# A nanobody against a thiamine-binding protein domain-containing protein from Terriglobia

Target: MVLELTIIPRGRDLSISSDIAGLVKIIEASGLDYRMTAFGTLVEGTWDQLMSLAKECHFEVRKKSERVLTMMRLDDYGERTGEIEGAVSRVEQKLGRAVKK

Starting nanobody (numbered sequentially, like the target): QVQLQESGGGLVQAGGSLRLSCAASGHTSGIYLIGWFRQAPGKEREFVGAINWLVGKTSYADSVKDRFTISRDNAKNTVYLEMNNLKPEDTAVYYCAAPSEALGESDDIEDYDYWGQGTQVTVSS

Every structure here is computed, and every binding outcome is a prediction from a modelled interface, not a measurement.

## The binding loops and the target's helices

Should I prioritize G30R when choosing binders to make? No, predicted binding falls below that of the reference, the best design so far. In CDR1, the G30 backbone hydrogen-bonds to target E56. Arginine trades that bond for a salt bridge with target E60 and brings positive charge near target K63, apparently a poor exchange.

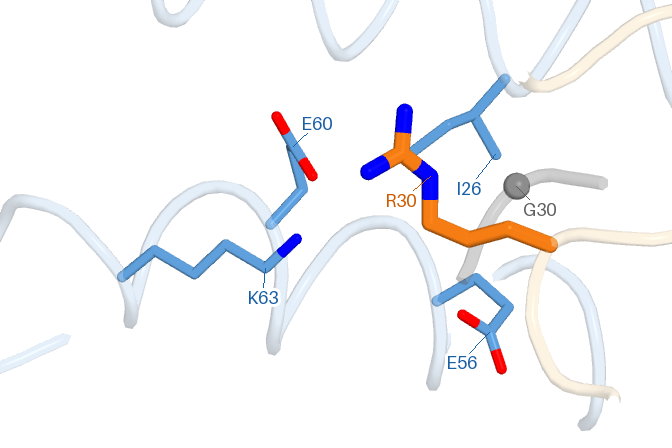
G30R near target E56, E60 and K63, with the old side chain gray, the new one orange and target residues blue. In every panel, a dashed line is a polar contact in that particular model; the text follows the consensus of the predictions, so the two can differ.

What do V55P and G104D do to affinity? They are predicted to reduce it sharply. V55 in CDR2 rests against the target's G31–L32 loop, while G104 in CDR3 grazes target A29. The variant has no reliable modelled placement, and either change could be responsible.

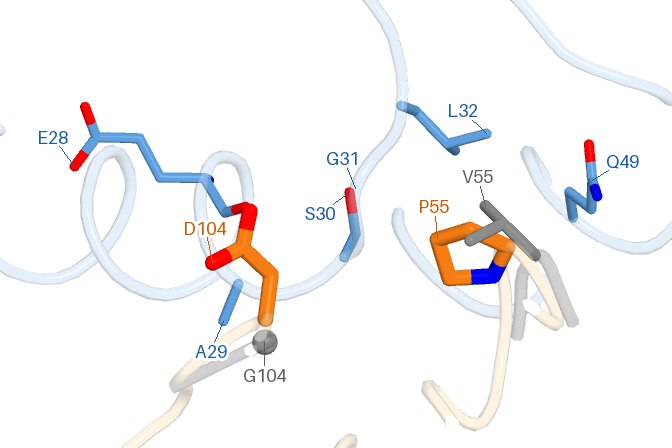
V55P and G104D overlaid on the earlier pose, near target A29, G31 and L32.

Any binding penalty from G30L, L54R and A102L? Yes, a large predicted one. Besides G30, this alters L54 in CDR2, which nestles against target S30, L32 and Q49, and A102 in CDR3, which meets target K25 and I26. The larger side chains may crowd the interface, but the model cannot settle on a complex.

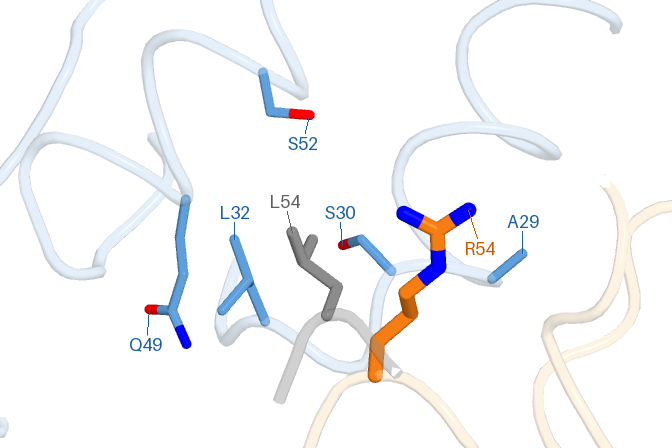
L54R near target S30, L32 and Q49.

How should L54Q affect complex formation? It is predicted to be strongly disfavoured, with no dependable binding geometry. Glutamine could in principle keep leucine's backbone hydrogen bond to target Q49, but its polar amide is probably a poor partner for the oily target L32.

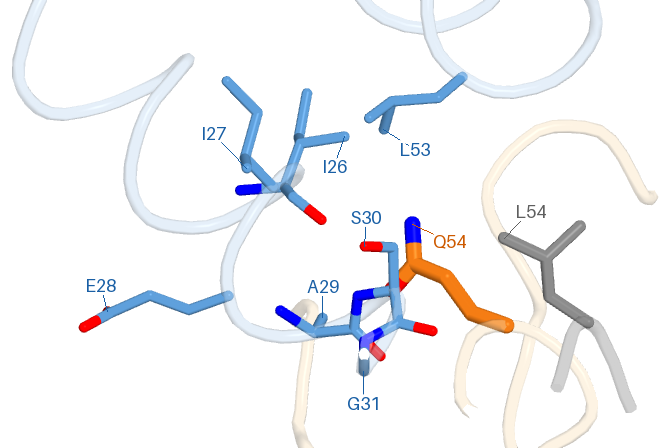
L54Q overlaid on the earlier pose, near target A29, S30 and G31.

Are L54R and G104D together an upgrade over the reference? No, they are a steep predicted downgrade. Charges replace a hydrophobic contact with target L32 and a glycine beside target A29. Shielding charges from water is costly, though the uncertain docking leaves the cause open.

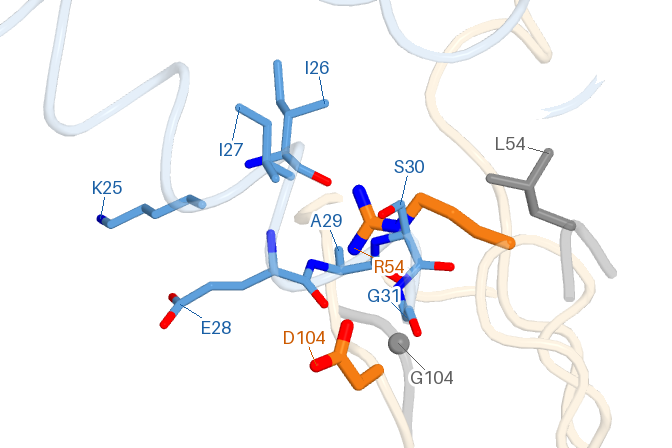
L54R and G104D overlaid on the earlier pose, near target I26, A29 and S30.

Does the L54T variant bind less well than the reference? Yes, far less well in the prediction, which finds no convincing fit. Threonine is shorter and more polar than leucine, so it probably cannot fill the space among target S30, L32 and Q49.

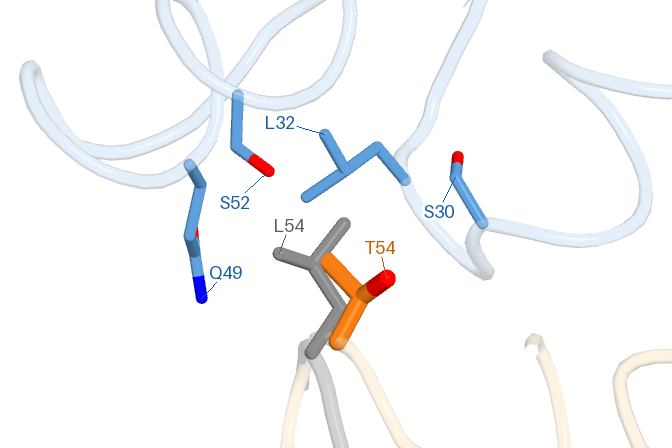
L54T overlaid on the earlier pose, near target S30, L32 and Q49.

Does a variant with V55L, L103Y and G104Y deserve priority? No, expected binding drops heavily. The changes add bulk against target G31 and L32, and at two CDR3 positions that only brush target A29. Crowding is plausible, but no trustworthy complex emerges to show it.

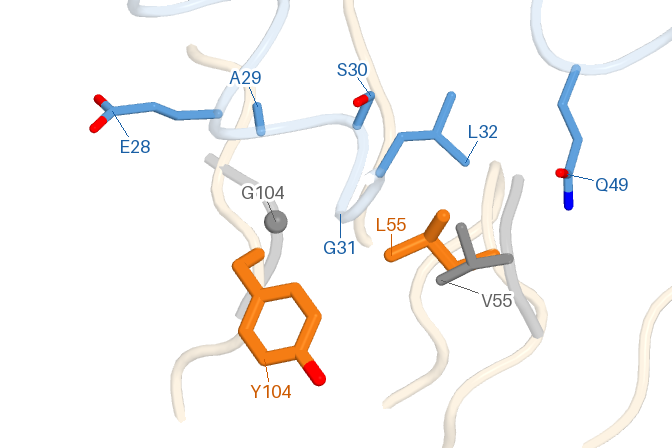
V55L and G104Y overlaid on the earlier pose, near target A29, G31 and L32.

## Around CDR1

What happens to affinity with S29R, Y32W and L103V? Predicted affinity rises, and this variant becomes the reference. In CDR1, R29 replaces serine's hydrogen bond to target E56 with packing along target E56 and F59. W32 keeps tyrosine's contacts with target A29 and S30, extends to I26, L53 and E56, and hydrogen-bonds to S52. V103, like leucine, just skims target A29. The broader CDR1 packing is a likely explanation, though no change is tested alone.

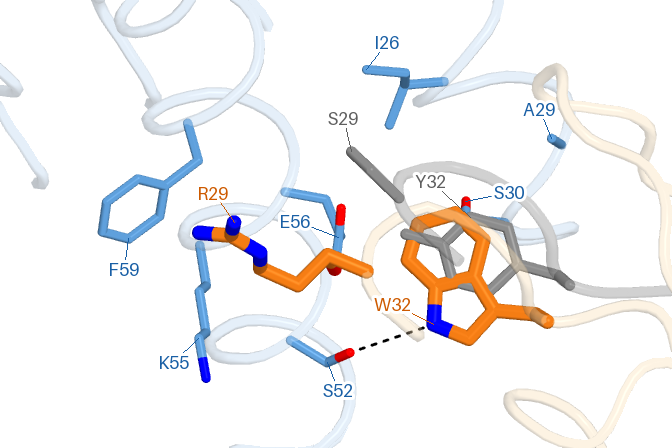
Y32W and S29R near target I26, S52, E56 and F59.

Is there a binding cost to W32D, N52H and L54A? Yes, a severe predicted cost. The changes remove the broad tryptophan ring, shorten the leucine, and replace CDR2's N52, which hydrogen-bonds to the backbone of target A29. Lost hydrophobic surface may matter, but the variant's position on the target is unresolved.

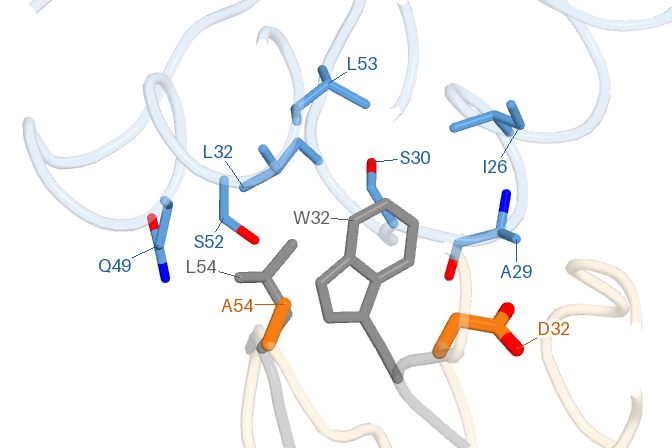
W32D and L54A overlaid on the earlier pose, near target I26, L32 and L53.

What is the forecast for complex formation with T28E? It is predicted to be favoured, so E28 joins the reference. T28 in CDR1 only grazes target E56, and glutamate makes no lasting target contact. Neighbouring R29 gains packing against target E60, so the benefit may be indirect.

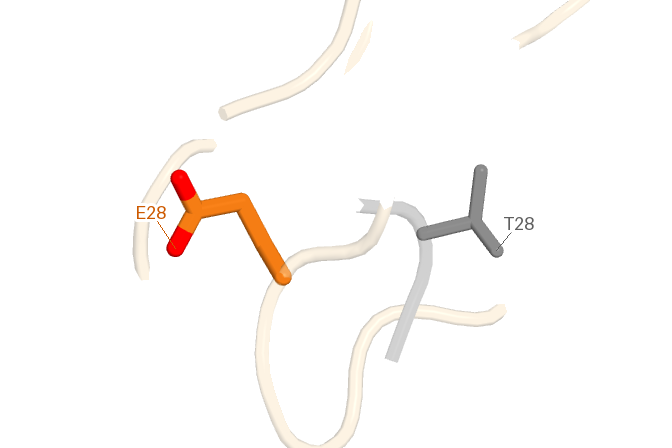
T28E, with the old binder overlaid on the new pose and no target residue close enough to draw.

## CDR2 and CDR3

Is L54R alone an upgrade? No, it is a large predicted downgrade. Arginine keeps leucine's contacts with target S30 and Q49, touches L32 and L53, hydrogen-bonds to S52 and forms a salt bridge with E56. Meanwhile, binder R29 loses target E60, G30 loses its bond to target E56, and W32 loses target I26. The new contacts seem to come at the expense of CDR1's fit.

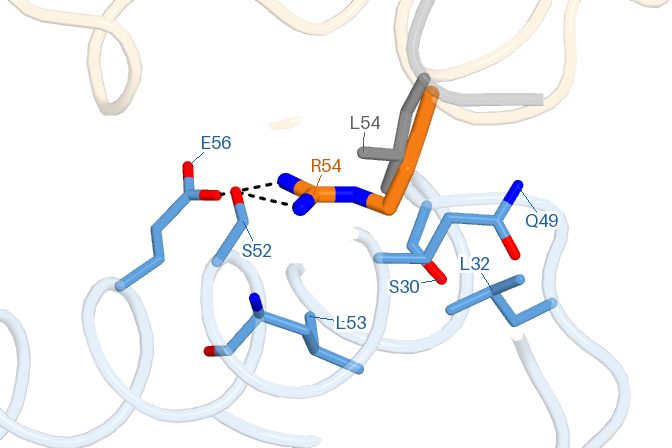
L54R near target Q49, S52, L53 and E56.

Do W53R and V55I weaken binding relative to the reference? No, predicted binding improves, and both are carried forward. Neither residue at CDR2 position 53 holds a steady target contact. I55 lies against target G31 and L32 as valine does, while binder R29 loses its contact with target E60. Isoleucine's extra carbon may fit the loop more snugly, but the contacts do not explain the gain or separate the changes.

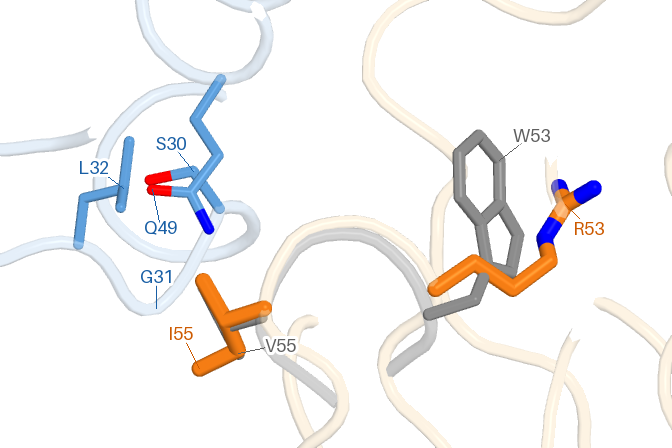
V55I and W53R near target S30, G31 and L32.

Should I put E28N, A102S and G104Y high on my list? No, modelled binding falls a long way. E28 and G104 have only glancing contacts, with target E56 and A29 respectively, whereas A102 sits against target K25 and I26. A hydroxyl at 102 or a ring at 104 might disturb that packing, but the model yields no firm arrangement.

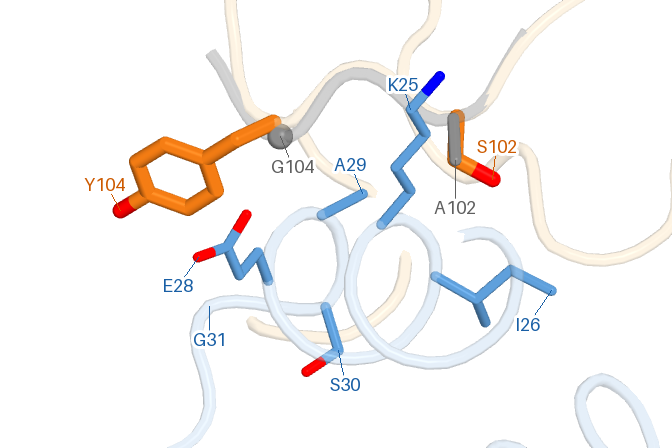
A102S and G104Y near target K25, I26 and A29.

How does affinity respond to L54P and G104R? It is predicted to drop steeply, without a credible docked structure. Proline constrains the backbone where leucine hydrogen-bonds to target Q49, and arginine adds bulk and charge near target A29. Either could be disruptive.

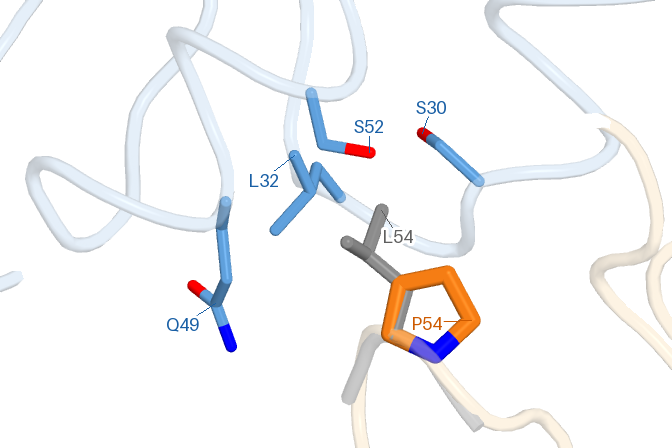
L54P overlaid on the earlier pose, near target S30, L32 and Q49.

## CDR1 and CDR2 across the target's face

Any penalty from R29Y and V103L? Yes, predicted binding is weaker. Y29 retains packing with target E56 and F59 and reaches K63, but it cannot form the salt bridge that R29 makes with target E56 in the reference. Position 103 skims target A29 either way, so the lost charge pairing is the likelier cause.

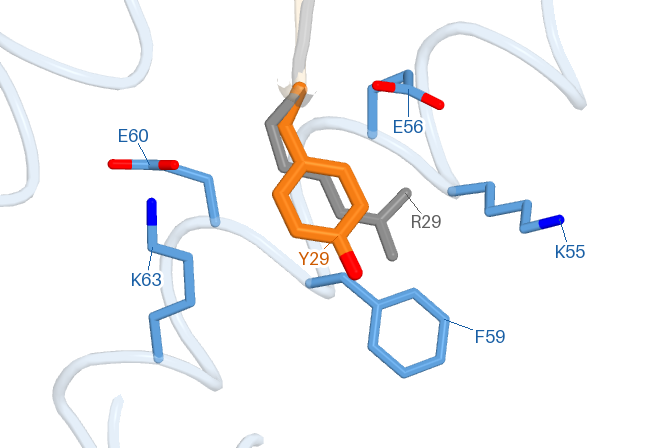
R29Y near target E56, F59 and K63.

What should I expect of complex formation with W32F and L54S? It is computed to be much less favourable. The smaller F32 ring keeps target I26, A29 and S30 but loses L53 and E56. S54 adds a hydrogen bond to the target S30 backbone but gives up L32. Binder R29's salt bridge and N52's bond to target S30 also disappear, suggesting that reduced packing loosens the wider interface.

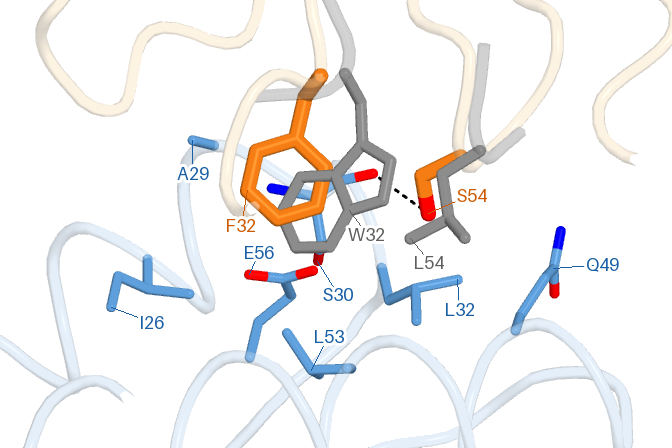
W32F and L54S near target I26, L32, L53 and E56.

Is I55F a step up from the reference? No, it is a big predicted step down, and the binder's placement becomes uncertain. Valine and isoleucine both fit against target G31 and L32, so a rigid aromatic ring is probably too large or the wrong shape.

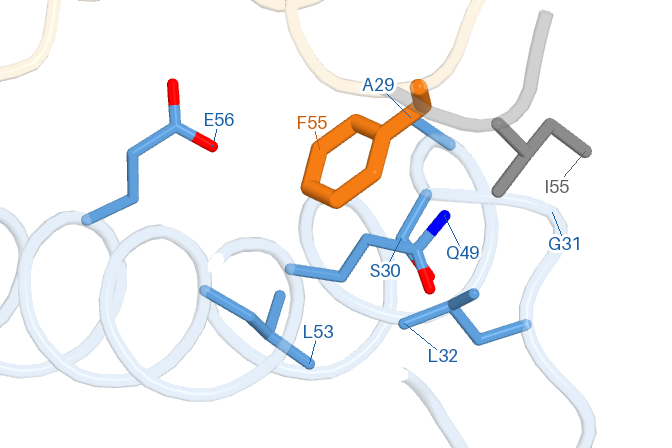
I55F near target S30, G31 and L32.

Does the N52S variant bind less well than the reference? Yes, much less well by prediction. Asparagine hydrogen-bonds to the backbone of target A29 and S30, whereas the shorter serine makes no stable contact. Binder R29 picks up target K55, but H27 loses its bond to target E56, L54 loses target L32 and A102 loses target K25. N52 therefore appears to hold all three loops in position.

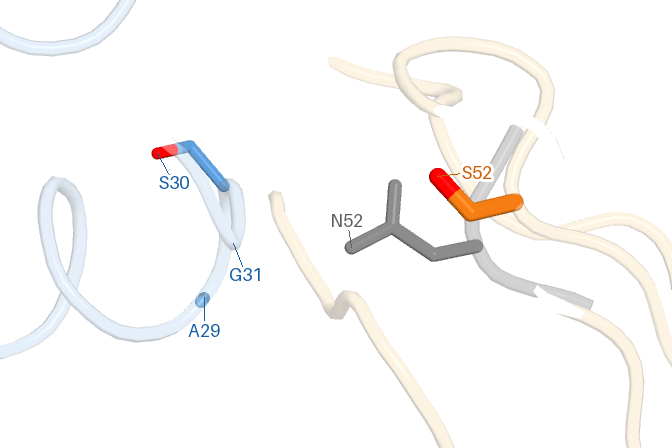
N52S near target A29, S30 and G31.

## What the target wants from a binder

The best design carries T28E, S29R, Y32W, W53R, V55I and L103V. Its interface is modelled with confidence, and it is predicted to bind far better than the starting nanobody.

Final sequence: QVQLQESGGGLVQAGGSLRLSCAASGHERGIWLIGWFRQAPGKEREFVGAINRLIGKTSYADSVKDRFTISRDNAKNTVYLEMNNLKPEDTAVYYCAAPSEAVGESDDIEDYDYWGQGTQVTVSS

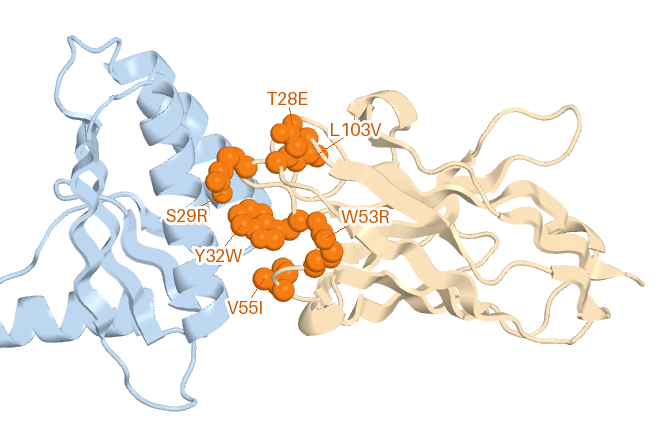
The final complex, with the target pale blue, the binder pale orange and side chains that differ from the start as orange spheres.

In CDR1, the predictions favour a broad aromatic side chain, W32, spanning the target helices that carry I26 and L53. They also favour gathering around target E56, with a salt bridge from R29 and hydrogen bonds from H27 and the G30 backbone.

In CDR2, they favour N52's amide against the target backbone at A29 and S30, leucine at 54 beside target L32 and Q49, and a compact branched side chain at 55 on the target's G31–L32 loop. In CDR3, the small A102 and G104 are the cautious choices, although their replacements all come with other changes.

The predictions argue against arginine at 30, serine at 52, phenylalanine at 55 and every replacement tried at 54. A new salt bridge or hydrogen bond is not expected to help here when it costs the existing fit.